Mutating a minibinder against a DUF2691 domain-containing protein from Bacillota

Target sequence: MINMGVSFKIPNEYGNHLSDILEPLPFNYYQWLINNDEIHIVHDNEFTNQFLFDEDKIISGEKLYEKSKNNTYYMVFVTLRAFLKDGTIKSVSKYKEFTESDCQIILAVYDCSYVIFWCKNSQLVSKMYMYALSKGYEDIKYITEEELIKNKYYIE

Starting binder sequence: MPPVSLFREALEYLRDLLEEAGLPFGSGRAFYRAFEEKGFPSLPLGRPPSEEEIEEAKRFADEFVEELRR

Structure prediction before any mutation:
């Protein structure tokens, strides 16, 4: 049995929760592809007409963390895909595509609260699990390779 | 005050419908897109949704599942 990821539920609130989720990761080691995002900036508990990210793009881990920490927002959807800086960037969705690509991490937040984390580094998988426990996130589960092969998860 | 939205209410109802029907459920992106296209407010309203708003959103979820079964 191989753990390839973690899933958990974050609080339904305005905040900077993406920065918290990124905290245990060596996010500055990667470049990040951002796809299919719907993250609304909030000011004084009111939505603005601004998104946290303007368009699908590739950004540094440093800039990703800075934006995620220094703003208040509400996350409906986001998919983050991490690549080594020399890696071939590709929007992968299924587990087989993930394993066959240069993508090292998929971090997805969907339906305003659910987080899915896939990672090729088993030590980071364990670290994220223990971190989620320490943060008091709900419904914390490992995601096994067996589950991913059965296509229980599909990351858009 | 926690943000309350018609989307979250409808999505939780949709998840129950799919489970009862034995249908797979992925992310809610397709439903979110359809929900917005129909004209529902998809973000928290700054007030609790009314009973009628919730029932209409749930009726839309019923229609969405019916489309999946066709």

Every structure and binding outcome here comes from computation, not from experimental measurement.

1. Q: In the starting binder, L11 packs against target D111, and the backbone of G28 hydrogen-bonds to it. Is L11G/G28S predicted to bind more tightly or more loosely? A: More tightly, and it becomes the working design. G11 hardly reaches D111, while S28 hydrogen-bonds to it and packs against target F77. Binder F7 gains contact with both, and binder E12 forms a salt bridge with target K9. Trading a greasy neighbour for a hydroxyl plausibly suits the charged D111, though neither mutation is tested alone.

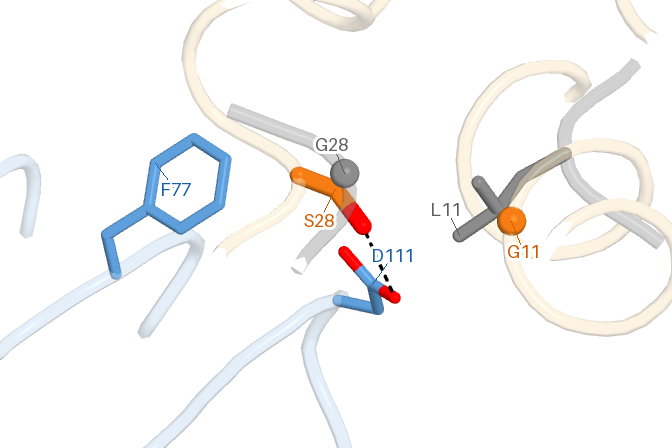
L11G/G28S beside target F77 and D111, with old side chains gray, new ones orange and target residues blue. Dashes in these pictures mark polar contacts in a single prediction; the text counts only contacts that most of the models share.

2. Q: Binder E12 pairs with target K9, F25 makes backbone hydrogen bonds to target K152 and Y154, and R29 bonds to target N36, T79 and E156. Does E12S/F25R/R29E improve predicted affinity? A: No, it drops. The binder sits differently: S12 has no lasting contact, R25 moves to target N49 and F51, and E29 to target Y14, F47 and Y74. Disturbing three anchors together probably undoes the original fit.

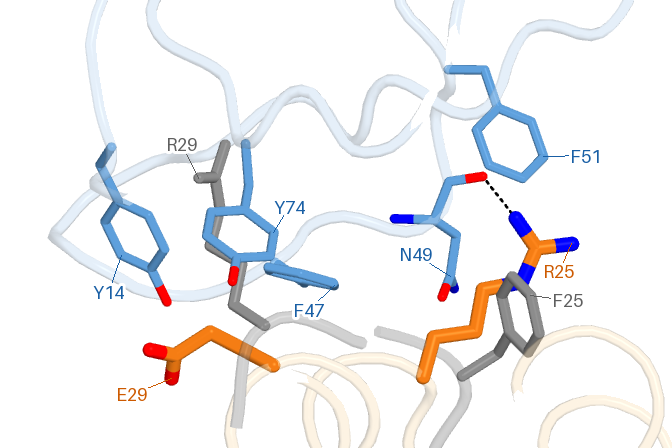
F25R/R29E near target Y14, F47, N49, F51 and Y74, with the old binder laid onto the new pose.

3. Q: Binder S27 touches target E156, S28 bonds to target D111, and R29 has a salt bridge with E156. How does S27I/S28I/R29P look for binding? A: Very poor; predicted binding falls sharply, and no reliable complex emerges. These side chains cannot hydrogen-bond, and two bulky isoleucines beside a proline may distort the start of helix 2.

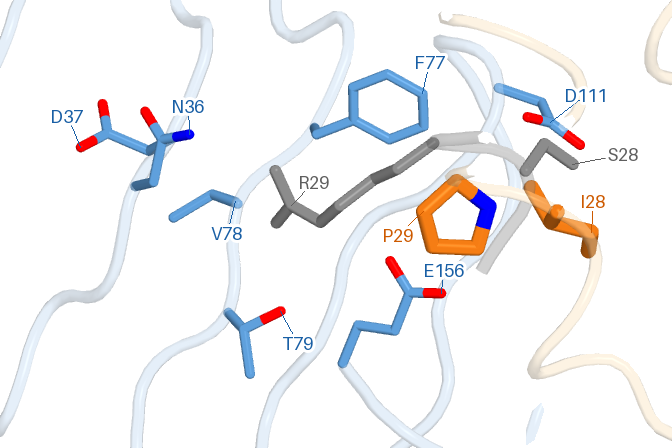
S28I/R29P near target N36, F77, D111 and E156, with the variant laid onto the earlier design's pose.

4. Q: Binder P3 rests against target N12, E13, Y14 and Y74, and binder E19 pairs with target K152. How does P3K/E19W compare with the working design? A: It is predicted to underperform. K3 keeps only E13 and Y14, and W19 lies against K152 without a salt bridge. Proline's compact ring may fit its site better than flexible lysine, though either mutation could be responsible.

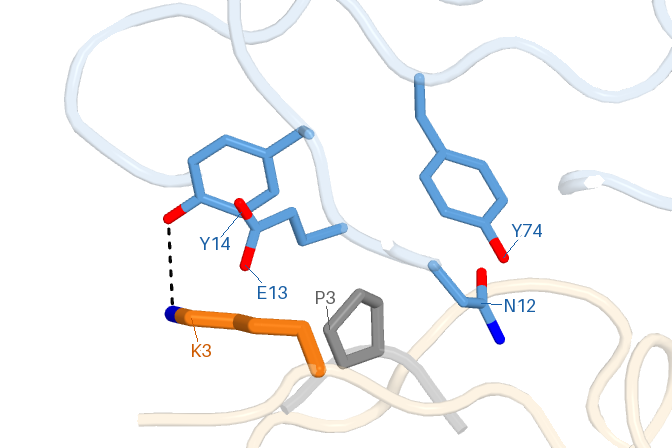
P3K beside target N12, E13, Y14 and Y74.

5. Q: Binder R29 bonds to target N36, T79 and E156, while Y32 hydrogen-bonds to target E38 and packs against target V76 and F77. Is R29F/Y32R tighter or looser? A: Neither; predicted affinity is about the same, and the working design stays. F29 still packs against N36 and F77 but loses the polar bonds. R32 forms a salt bridge with E38 and leaves V76, while binder G26 gains a backbone bond to target Y154. Gains and losses may cancel.

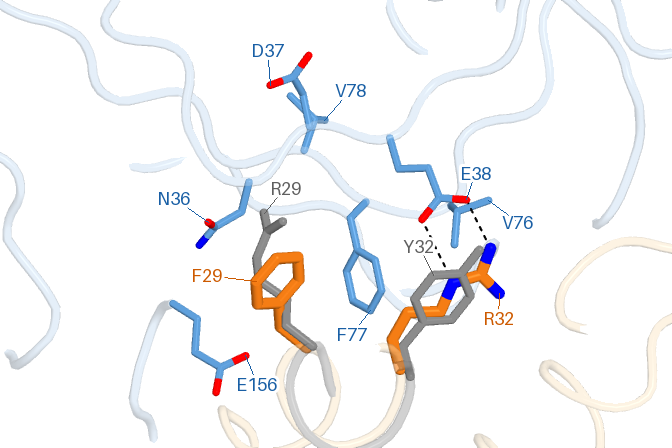
R29F/Y32R near target N36, E38, V76, F77 and E156.

6. Q: Binder S27 and R29 both touch target E156, whereas A57, in helix 3, has no regular target contact. Does S27V/R29P/A57M improve affinity? A: No, predicted affinity drops, and the binder cannot be placed reliably. R29P, shared with design 3, is a suspect because proline has neither arginine's charge nor a backbone NH to donate.

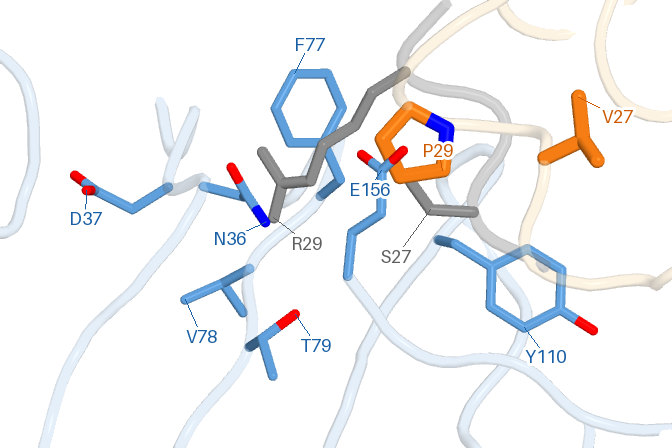
S27V/R29P near target N36, F77, Y110 and E156.

7. Q: Binder P3 sits against target N12 and Y14, F25 against target Y153, and S28 against target F77 and D111. How does P3K/F25Q/S28I look? A: Predicted binding deteriorates greatly, leaving no trustworthy arrangement to inspect. Three separate contact sites change at once. As in design 3, isoleucine at 28 removes the hydroxyl next to D111 and may crowd it.

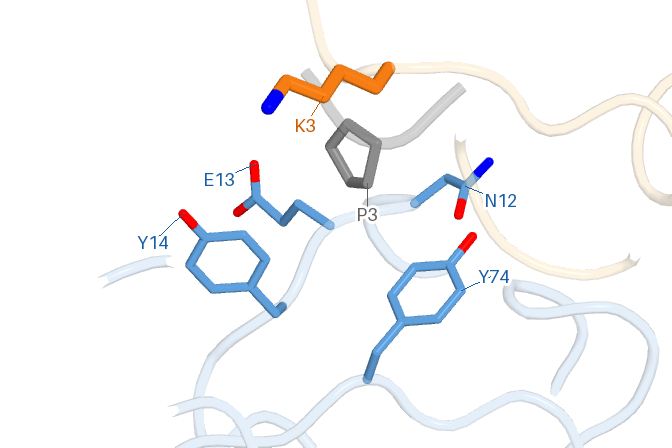
P3K with target N12, E13, Y14 and Y74.

8. Q: Binder E19 pairs with target K152, F25 packs against target Y153, and S27 touches target E156. How does E19R/F25W/S27Q measure up? A: It is predicted to fall far short of the working design, with no dependable binding mode. Arginine might repel K152, and tryptophan might be too large beside Y153, but there are no contacts to confirm either idea.

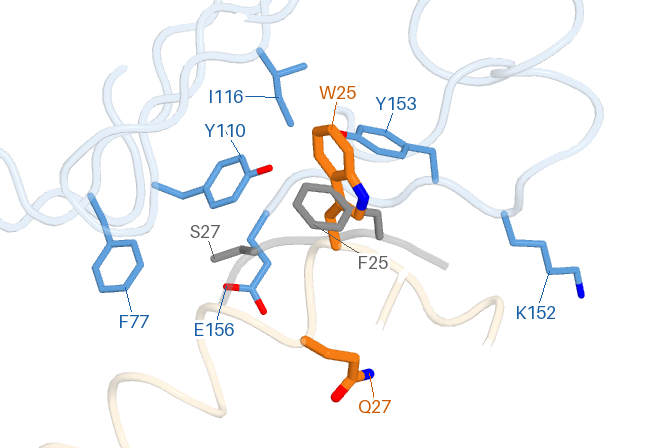
F25W/S27Q near target Y110, K152, Y153 and E156.

9. Q: Binder E12 pairs with target K9 and touches target Y114, while L43 packs against target H40 and F47. Is E12D/L43H tighter or looser? A: Looser, by prediction. D12 hydrogen-bonds to Y114 but loses the salt bridge, and H43 keeps only F47. The lost charge pair and the reduced hydrophobic packing could both contribute.

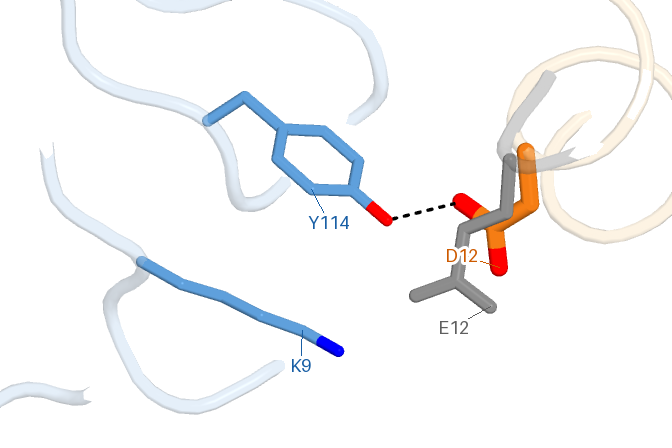
E12D beside target K9 and Y114.

10. Q: Binder R8 touches target N12 and hydrogen-bonds to target S113, despite lying near the positive target K9. Binder R29 pairs with target E156. Does R8I/R29E raise affinity? A: No, it is expected to fall. I8 touches only target C112, E29 brings a negative charge close to E156, and binder F7 loses target F77. Repulsion and lost hydrogen bonds probably outweigh any relief near K9.

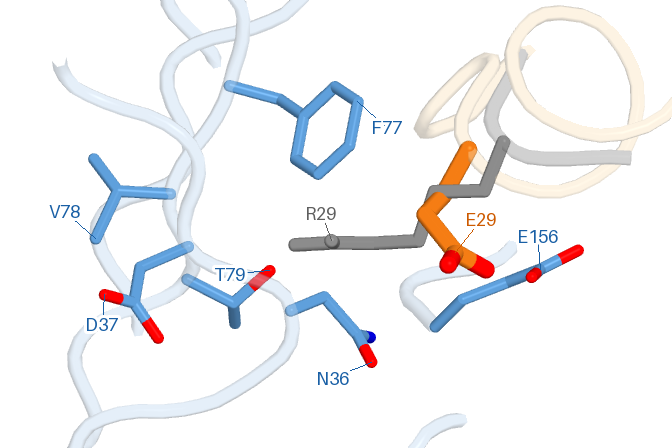
R29E near target N36, F77, T79 and E156.

11. Q: Binder V4 grazes target N12, S27 touches target E156, and Y32 contacts target E38, V76 and F77. How does V4F/S27Y/Y32K look? A: Very promising: predicted binding improves greatly, and this becomes the working design. K32 forms a salt bridge with E38 while keeping both V76 and F77, one of which R32 lost in design 5. Binder E36 also no longer sits close to the like-charged E38. F4 has no lasting contact and Y27 only brushes target Y154, so lysine is the likeliest contributor, though it is not tested alone.

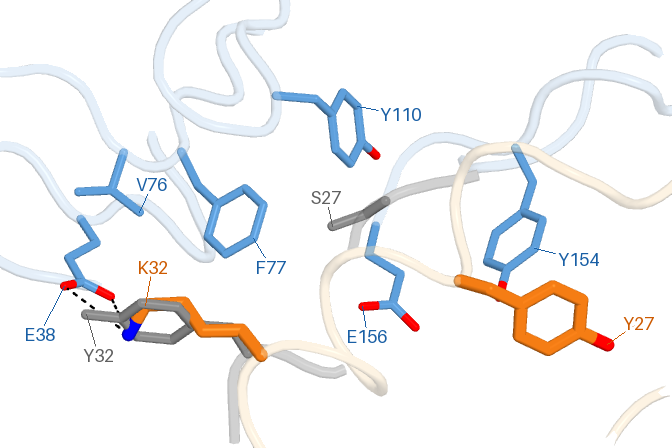
S27Y/Y32K near target E38, V76, F77, Y154 and E156.

12. Q: Binder R8 touches target N12 and C112, E12 pairs with target K9, and R15 packs against target Y114. How does R8A/E12D/R15K compare with the working design? A: It is predicted to do worse. This time D12 keeps the salt bridge and also bonds to Y114. However, A8 loses N12, binder P3 loses its backbone bond to N12, and K15 lies near the positive target K141. A weaker hold on the N12 loop may be part of the cost.

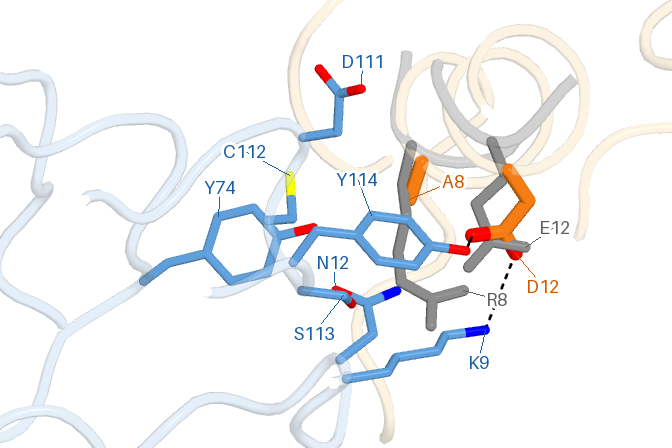
R8A/E12D near target K9, N12, C112 and Y114.

13. Q: Binder F7 packs against target V76, F77 and D111, R8 touches target N12 and C112, and R29 bonds to target N36, T79 and E156. Is F7L/R8I/R29A tighter or looser? A: The prediction is looser. I8 keeps both neighbours, but L7 retains only D111, A29 loses the polar bonds, and binder S28 stops bonding to D111. The smaller side chains probably cover the patch around F77 less well.

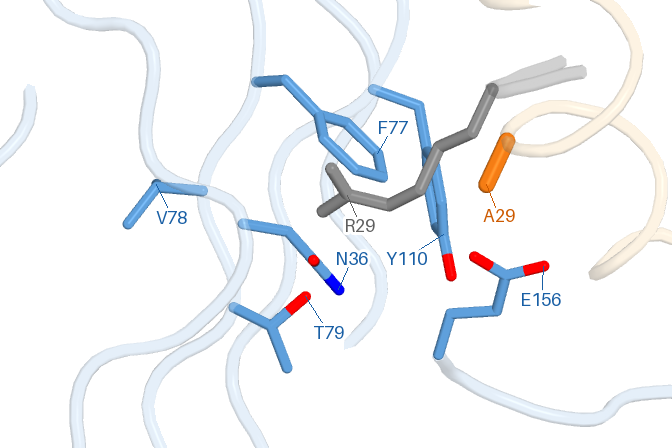
R29A near target N36, F77, T79 and E156.

14. Q: Binder P3 and P44 both touch target Y74, P44 also meets target F47, and R29 pairs with target E156. Does P3R/R29N/P44V improve affinity? A: No, predicted affinity plunges, and the complex has no reliable shape. Removing two prolines may loosen the loops that meet these aromatic residues, while asparagine cannot supply a salt bridge.

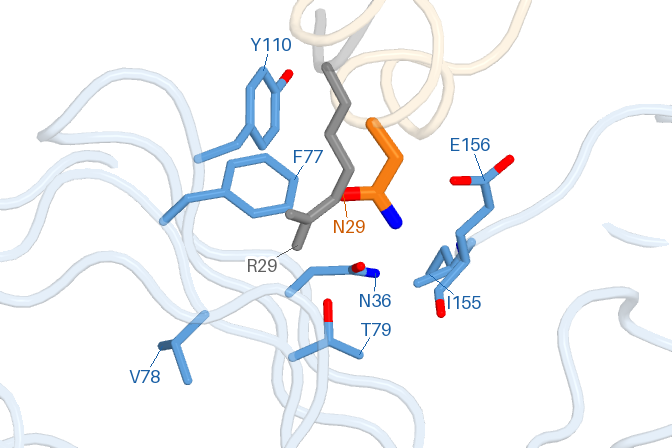
R29N near target N36, F77, T79 and E156.

15. Q: Binder P3 contacts target N12, E13, Y14 and Y74, and binder E12 pairs with target K9. How does P3T/E12F look? A: Poor; predicted binding deteriorates. T3 hydrogen-bonds extensively to N12 but gives up E13 and Y74. F12 packs against target K9, D111 and S113 without a salt bridge, and binder F7 loses target V76. The added contacts apparently fail to replace proline's packing and glutamate's charge.

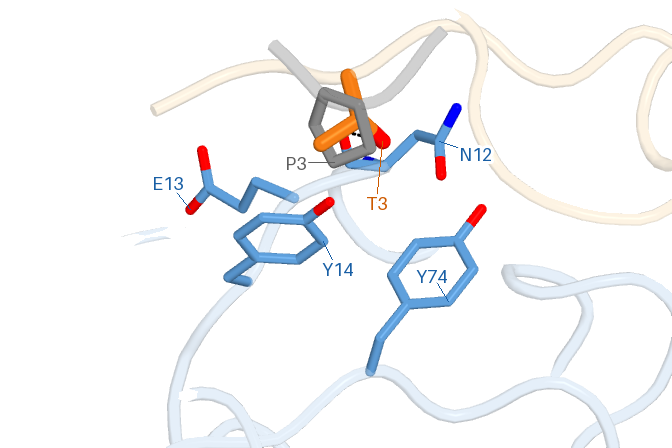
P3T beside target N12, E13, Y14 and Y74.

16. Q: Binder P24 packs against target Y154, and R29 bonds to target N36, T79 and E156. How does P24L/R29E fare against the working design? A: It is expected to underperform. L24 spreads across target K152, Y153 and Y154, but E29 again lies near the negative E156, and binder F7 loses target F77 and D111. As in design 10, the charge reversal is the likely problem.

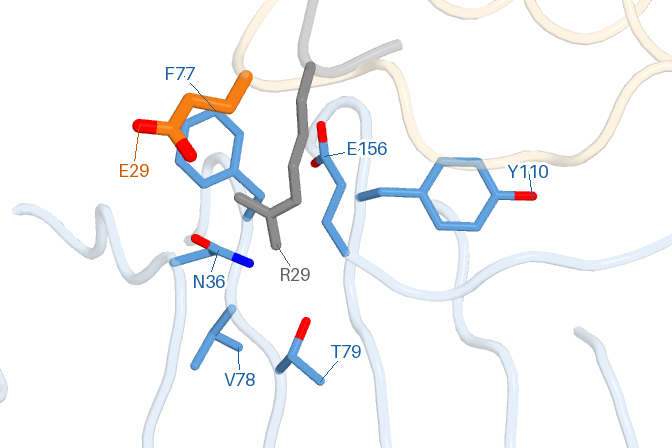
R29E beside target N36, F77, T79 and E156.

17. Q: Binder E12 pairs with target K9, F25 bonds through its backbone to target K152 and packs against target Y153, and Y27 brushes target Y154. Is E12W/F25G/Y27L tighter or looser? A: Looser, as modelled. W12 packs against target K9, S113 and Y114, and L27 makes a backbone bond to target E156. However, the K9 salt bridge disappears and G25 hardly touches the target. Glycine's flexibility and lack of a side chain may release the edge around Y153.

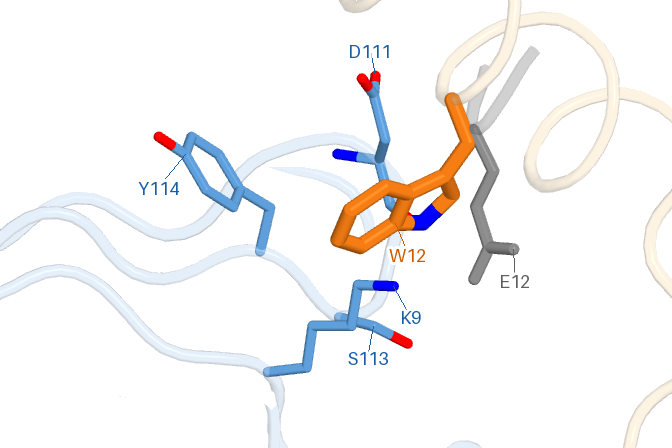
E12W near target K9, D111, S113 and Y114.

18. Q: Binder R15 packs against target Y114, and Y27 lightly touches target Y154. Does R15A/Y27F improve affinity? A: No, predicted affinity is roughly steady, and the working design stays. A15 still meets Y114, F27 skims target E156, and binder R8 and E12 gain hydrogen bonds. Neither the long side chain at 15 nor the hydroxyl at 27 seems essential.

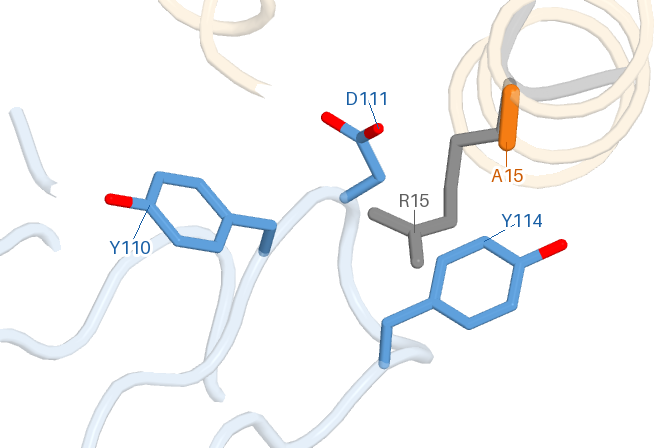
R15A near target Y110, D111 and Y114.

19. Q: Binder E19 now has no lasting target contact, while F25 makes a backbone bond to target K152 and packs against target Y153. How does E19D/F25H look? A: Promising: predicted binding improves, and it becomes the working design. D19 only grazes K152. H25 keeps both of phenylalanine's contacts and regains a backbone bond to target Y154. A smaller, more polar ring may let the two backbones align better, although the mutations are not separated.

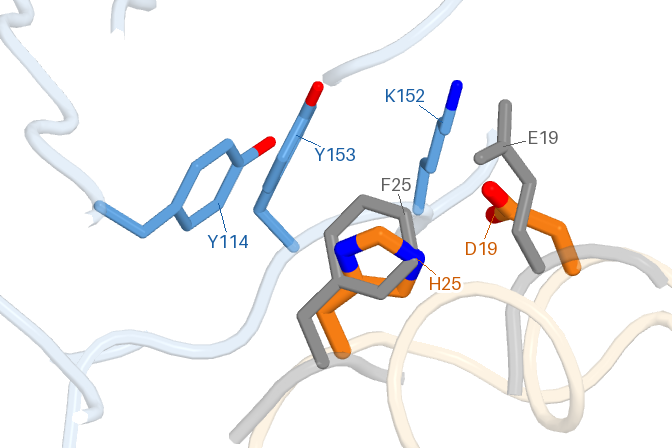
E19D/F25H near target Y114, K152 and Y153.

The best design overall is design 19, carrying V4F/L11G/E19D/F25H/S27Y/G28S/Y32K. It is predicted to bind far better than the starting binder, and its interface is modelled with confidence.

Final binder sequence: MPPFSLFREAGEYLRDLLDEAGLPHGYSRAFKRAFEEKGFPSLPLGRPPSEEEIEEAKRFADEFVEELRR

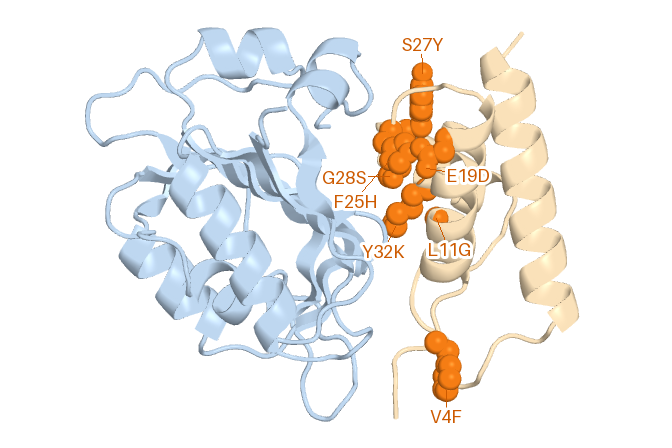
The whole final complex, with the target pale blue, the binder pale orange and side chains that differ from the start as orange spheres.

The predictions favor a binder that covers target V76 and F77 while satisfying the acidic residues around them. That means an aromatic ring at binder position 7, a small hydrogen-bonding serine at 28 for target D111, and lysine at 32 for target E38. Arginine at 29 suits target N36, T79 and E156, although phenylalanine is tolerated alongside Y32R.

Around this centre, they favor binder P3 against target Y14 and Y74, R8 beside the target's N12 loop, E12 opposite target K9, and L43 and P44 against target F47. Position 25 does best with a modest ring, such as histidine, that meets target Y153 while the backbone bonds to target K152 and Y154. Positions 15 and 27 appear more forgiving.

The predictions argue against glutamate or proline at binder position 29, isoleucine at 28, and replacing P3 or E12. Because mutations always come in groups, these are inferred preferences rather than isolated effects.